Engineer: The target is a Cupin type-2 domain-containing protein.

Target sequence: MLAAKSEVQVDNEEVRVTEWRLAPGSATGHHTHGMDYVIVPVVAGEMTIVAPNGERSKAQLAAGKSYFRKAGVQHDVLNETSTEIVFLEIELKP

Starting nanobody: EVQLQASGGGLVQAGGSLRLSCAASGRTYDIDAVAWFRQAPGKEREFVTAINWIDGSTSYTDSVKGRFTISRDNAKNTVYLEMNSLKPEDTAVYYCATLQGVFLTNLRHENWFDYWGQGTQVTVSS

All structures and outcomes here are computed predictions, unconfirmed by experiment.

With each chain numbered sequentially, what do N111D and W112F in the nanobody's CDR3 do?

Analyst: Together they are predicted to improve binding, and this becomes the current lead. Asp111 keeps a backbone hydrogen bond to target Arg69 but loses the bond to Gln74. The smaller Phe112 gives up target Ile49 while still resting against Ala51, Glu55 and Ser57. Nearby, binder His109 now packs against target Asn53, and binder Asp114 bonds to the backbone of target Lys70. Neither mutation can be credited alone.

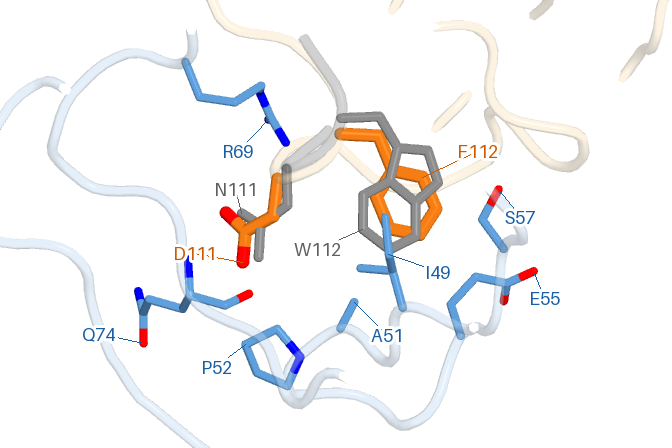
W112F and N111D, old side chains gray and new ones orange, with target residues in blue, including Ile49, Glu55 and Arg69. Throughout, dashed lines are the polar contacts of just the one model drawn; the text goes by what most predictions agree on, which may be fewer bonds.

Engineer: What about T105D, also in CDR3?

Analyst: Predicted binding is about the same, so Thr105 stays. Aspartate adds a hydrogen bond to target Ser57 and preserves the backbone pairing with Lys58. That pairing, available to either residue, may matter more than the side chain.

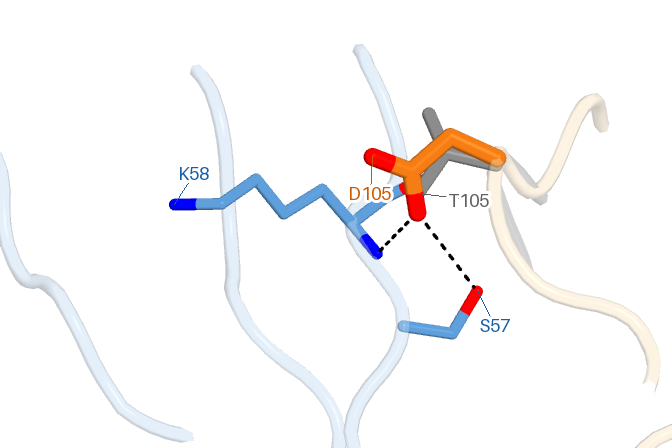
T105D beside target Ser57 and Lys58.

Engineer: And D32L in CDR1?

Analyst: It is expected to enhance affinity and joins the current lead. A negative charge gives way to a hydrophobic side chain, but neither residue makes steady contact with the target, so the contacts don't explain the gain.

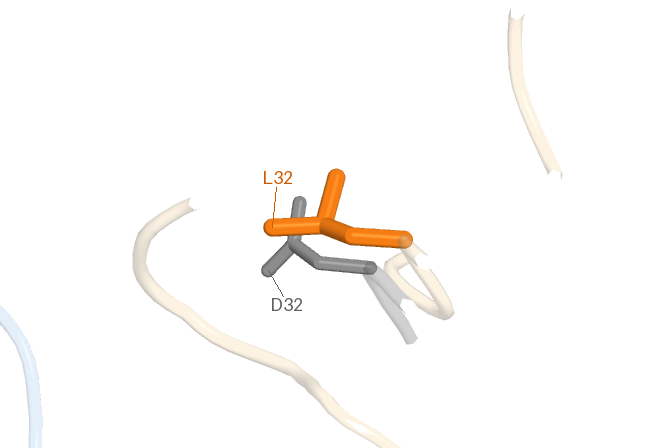
D32L, with no target residue near enough to draw.

Engineer: How do S57K in the binder's CDR2 and F103P in CDR3 fare?

Analyst: They leave predicted binding essentially unchanged and are set aside. Binder position 57 has no stable target contact either way. Phe103 only grazes target Lys58, Ala59 and Gln60, and proline grazes the first two, while binder Val102 gains contact with Ala59. The aromatic ring seems dispensable.

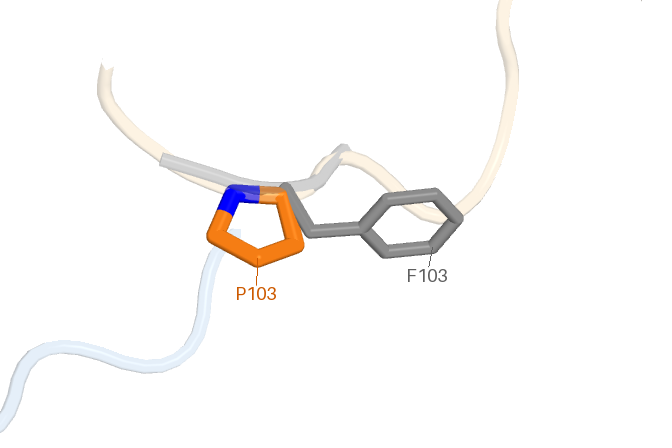
F103P, with no target residue within drawing range.

Engineer: What does Y115M do at the end of CDR3?

Analyst: It gives a comparable predicted binder, and Tyr115 remains. Methionine lies against target Lys70 as tyrosine does, suggesting that this contact needs no ring. Binder Asn106, Asp111 and Asp114 each lose an interaction, at no evident net cost.

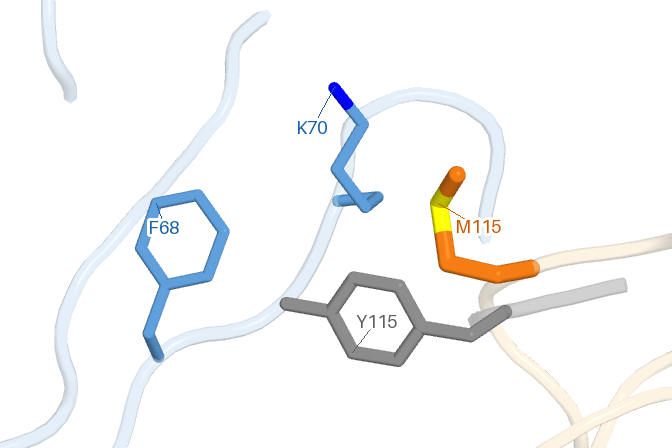
Y115M with target Phe68 and Lys70.

Engineer: Suppose a round combines G101Y, R108Q, D111Y and F112L across CDR3.

Analyst: That is predicted to impair binding severely, and none is kept. In the current lead, Gly101 and Arg108 merely brush the target, Asp111 bonds to target Arg69, and Phe112 covers target Ala51, Glu55 and Ser57. The variant cannot be placed reliably. Bulky tyrosines might crowd the loop, or leucine might replace the ring poorly, but the causes can't be separated.

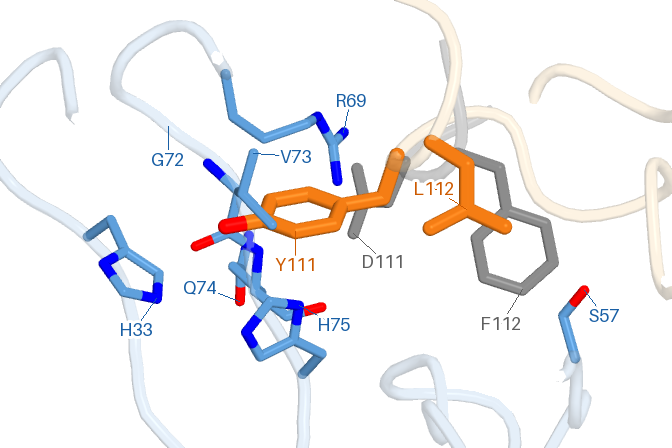
D111Y and F112L laid onto the earlier design's pose, near target Ser57, Arg69, Val73 and Gln74.

Engineer: What about D114W alone, in CDR3?

Analyst: It is a poorer predicted binder, so Asp114 stays. Aspartate forms a salt bridge with target Arg69 and a hydrogen bond to the Lys70 backbone. Tryptophan leans on target Tyr67 and Arg69 but makes neither bond, and binder Asn106 and Tyr115 lose some packing. This basic patch appears to prefer a small acid to aromatic bulk.

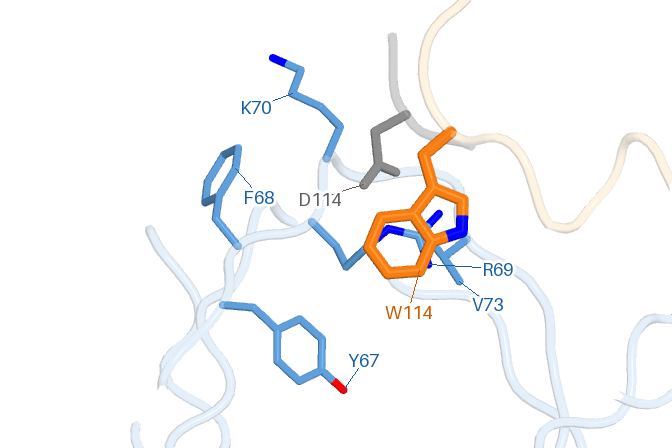
D114W among target Tyr67, Arg69 and Lys70.

Engineer: How does T105D fare now that Leu32 is present?

Analyst: Expected affinity again hardly moves, and threonine is retained. The extra hydrogen bond to target Ser57 reappears and the Lys58 contacts persist. An added bond need not be a net gain, perhaps because aspartate must shed water to make it.

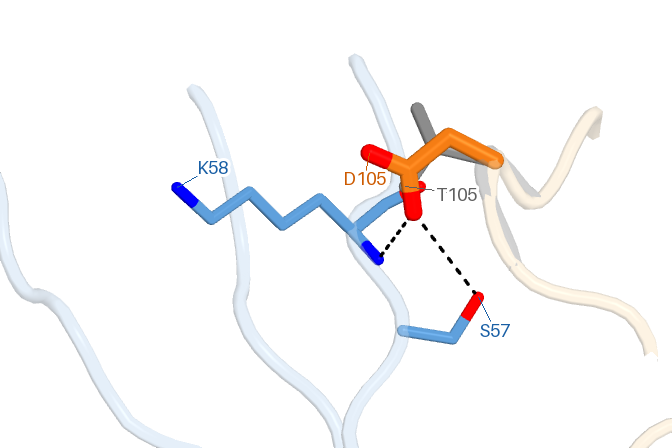
T105D next to target Ser57 and Lys58.

Engineer: And V102M with D111G, both in CDR3?

Analyst: The pair is expected to reduce affinity sharply and is dropped. Met102 keeps valine's contact with target Tyr67 and also reaches Ala59. Gly111, however, loses the backbone bond to target Arg69 and only skims it and Val73. Glycine may loosen the loop, though methionine could share the blame.

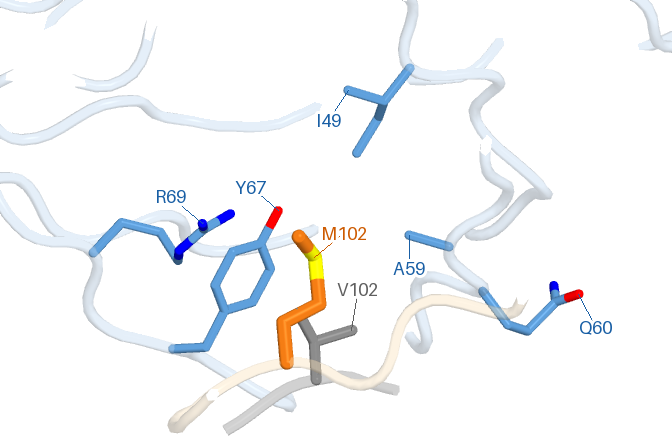
V102M near target Ile49, Ala59 and Tyr67.

Engineer: What happens with N106H and H109Q in the same loop?

Analyst: They are predicted to weaken binding greatly, so the current lead stands. Its Asn106 hydrogen-bonds to target Glu55, Ser57 and the Arg56 backbone, while its His109 sits against target Ala51, Asn53 and Glu55. The variant has no dependable docked arrangement. A histidine ring may not fit asparagine's compact polar network, but neither mutation is isolated.

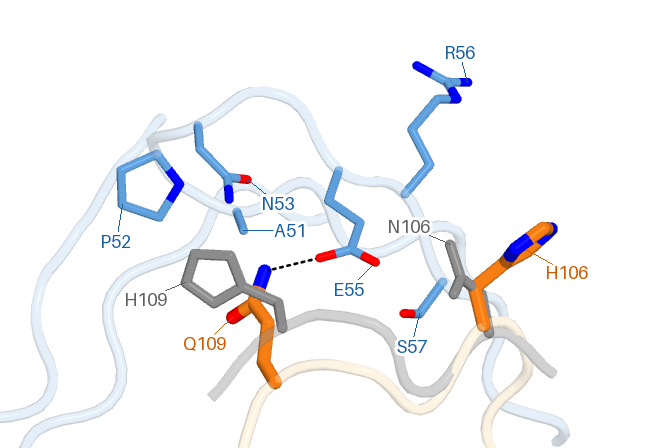
H109Q and N106H with target Ala51, Asn53, Glu55, Arg56 and Ser57.

Engineer: How about the CDR3 set L104Y, T105Y, R108T and D114E?

Analyst: This is a far poorer predicted binder and is discarded. In the current lead, Leu104 rests on target Ala59, Thr105 pairs with target Lys58, Arg108 brushes target Glu55, and Asp114 bridges to target Arg69. Where the variant sits is uncertain. The tyrosines could obstruct the strand pairing, and glutamate, though still acidic, may be too long.

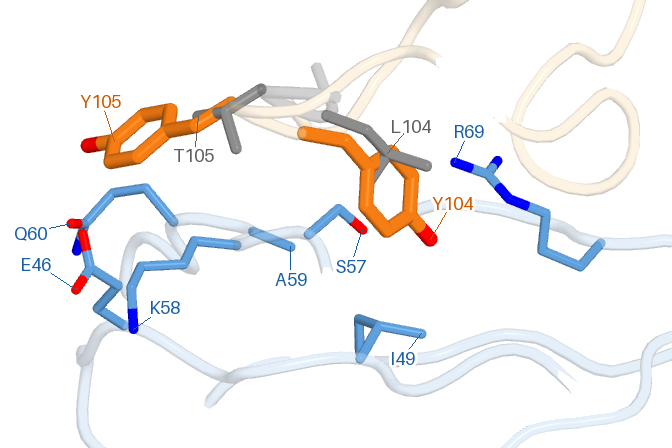
L104Y and T105Y near target Ser57, Lys58, Ala59 and Gln60.

Engineer: What does V102G do by itself?

Analyst: It is predicted to impair binding heavily, and valine stays. Val102 presses against target Tyr67, whereas the glycine variant finds no convincing placement. Glycine removes the hydrophobic side chain and frees the backbone, and either effect could be responsible.

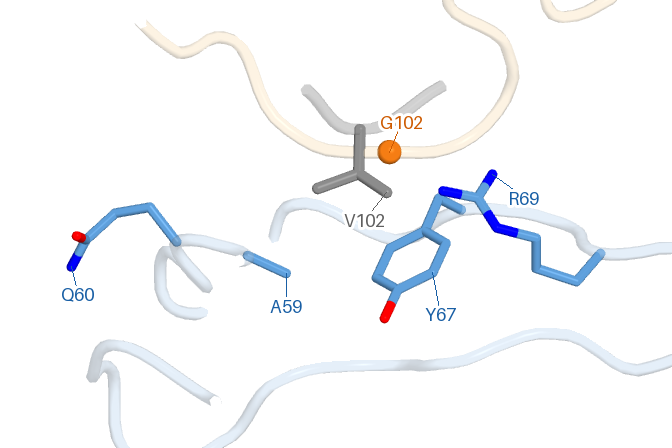
V102G with target Ala59, Gln60, Tyr67 and Arg69.

Engineer: What about W53F in CDR2 together with V102P, F103P and T105D?

Analyst: The combination is predicted to strengthen binding, and all four enter the current lead. Pro102 contacts target Ala59 as well as Tyr67, and Pro103 gains a backbone-to-backbone hydrogen bond with target Gln60. Asp105 still pairs with target Lys58 and bonds to Ser57 through its side chain instead of its backbone. Binder position 53 still lacks steady contact, and binder Asn106 and Tyr115 lose some packing.

Adjacent prolines may stiffen the loop in a shape that suits the target strand. F103P and T105D bring no gain in earlier rounds, so context may matter, but no single mutation earns the credit.

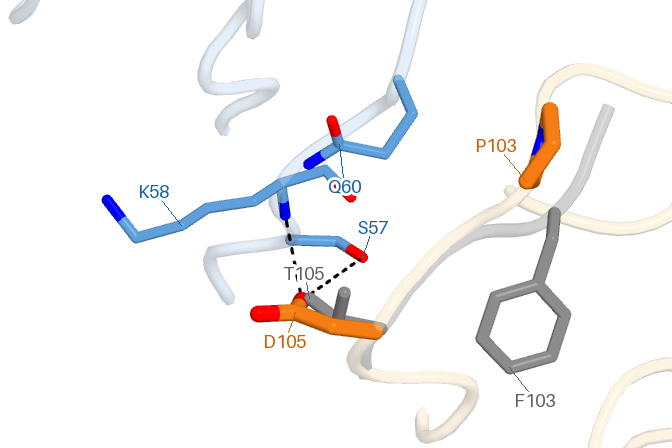
T105D and F103P alongside target Ser57, Lys58 and Gln60.

Engineer: And P102A from there?

Analyst: Alanine is expected to reduce affinity substantially, so proline is kept. It still touches target Tyr67 but no longer Ala59. Together with the glycine result, this suggests that the position needs nonpolar bulk, backbone restraint or both.

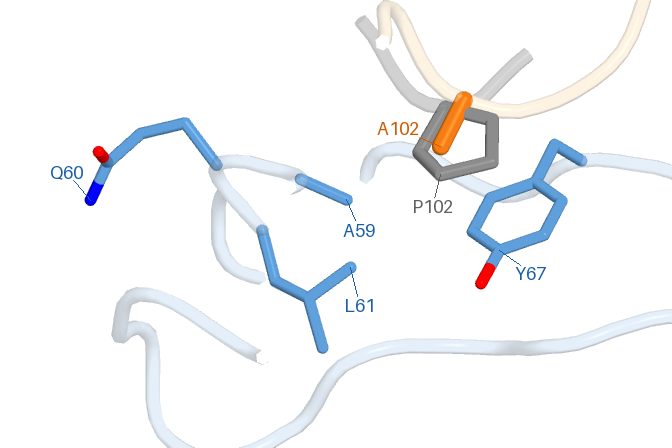
P102A near target Ala59, Gln60, Leu61 and Tyr67.

Engineer: How do V34T in CDR1 and H109S in CDR3 compare?

Analyst: Predicted binding stays level, and neither is adopted. Binder position 34 has no consistent target contact before or after. Ser109 retains target Glu55 but loses Ala51 and the hydrogen bond to Asn53. Possibly in compensation, binder Asp105 gains a backbone bond to target Ser57, and binder Asp111 meets target Pro52.

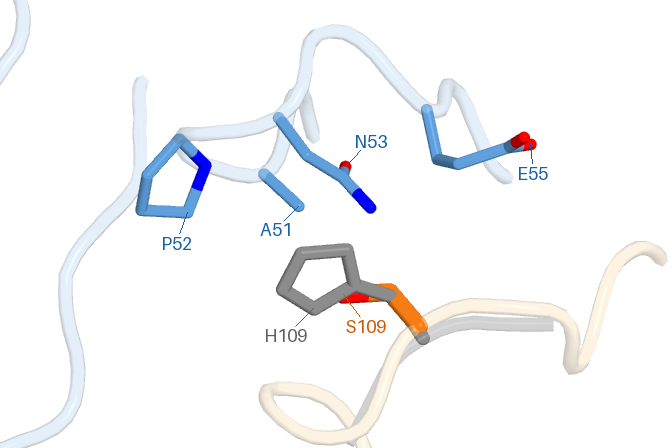
H109S with target Ala51, Pro52, Asn53 and Glu55.

Engineer: What of F113H and D114F in CDR3?

Analyst: They make a much poorer predicted binder and are not kept. Phe113 only just reaches target Arg69, while Asp114 holds both Arg69 and Lys70. No trustworthy complex emerges for the variant. Losing the salt bridge is a plausible cause, consistent with D114W, although His113 might also disturb the loop.

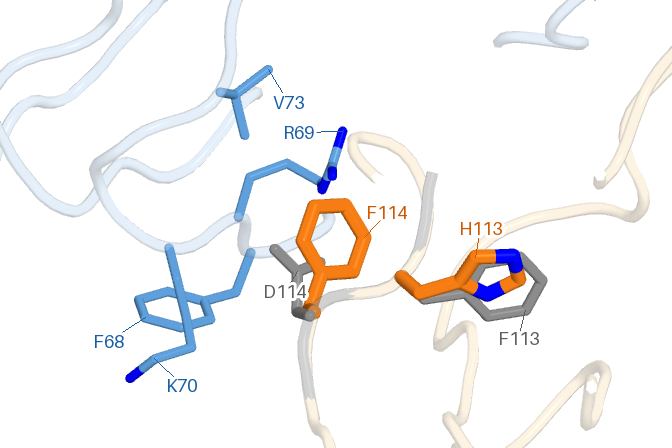
D114F and F113H laid onto the earlier design's pose, with target Phe68, Arg69, Lys70 and Val73.

Engineer: And H109Y?

Analyst: It is predicted to weaken binding, so histidine remains. Tyrosine spreads over target Ala51, Pro52, Asn53 and Glu55, and binder Tyr115 regains target Lys70, but the hydrogen bond to Asn53 disappears. The serine variant loses that bond without a net penalty, so the larger ring's fit is the likelier problem.

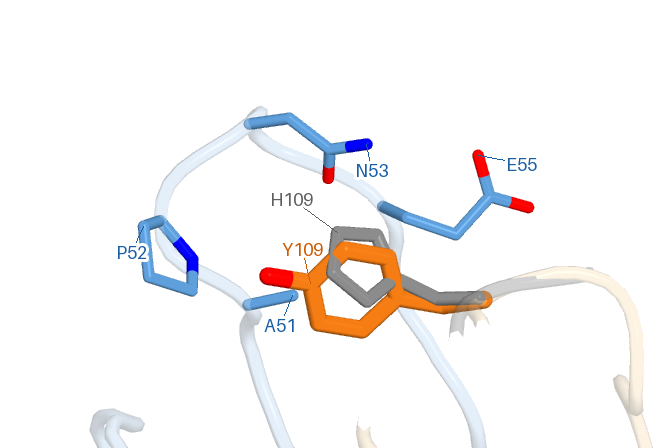
H109Y beside target Ala51, Pro52, Asn53 and Glu55.

Engineer: Which design is best overall?

Analyst: The one carrying D32L, W53F, V102P, F103P, T105D, N111D and W112F. It is a far better predicted binder than the start, with moderate confidence in its modelled interface.

Final sequence: EVQLQASGGGLVQAGGSLRLSCAASGRTYDILAVAWFRQAPGKEREFVTAINFIDGSTSYTDSVKGRFTISRDNAKNTVYLEMNSLKPEDTAVYYCATLQGPPLDNLRHEDFFDYWGQGTQVTVSS

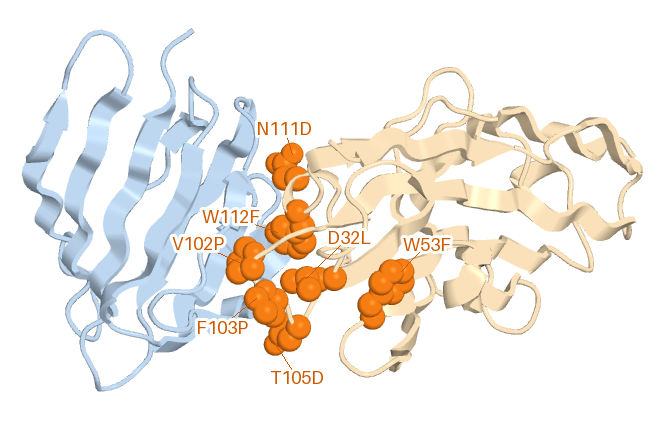
The whole final complex, target pale blue and binder pale orange, with side chains that differ from the start as orange spheres.

Engineer: So what does this target want from a binder?

Analyst: The predictions favor a CDR3 that lies along the target strand from Glu55 to Gln60, paired through the backbones of binder Pro103 and position 105, where threonine or aspartate serves. Binder position 102 needs a compact nonpolar residue, proline or valine, against target Tyr67, and binder Leu104 covers target Ala59. A short acid at binder position 114 suits target Arg69 and Lys70. The binder's polar Asn106, aromatic Phe112 and Asp111 backbone also carry contacts, though none is varied alone, and His109 adds a contact that seems replaceable.

The predictions argue against glycine or alanine at binder position 102, aromatics at 114 and tyrosine at 109. Less certainly, since these come in combinations, they disfavor tyrosines at 104 and 105, histidine at 106, and glycine or tyrosine at 111.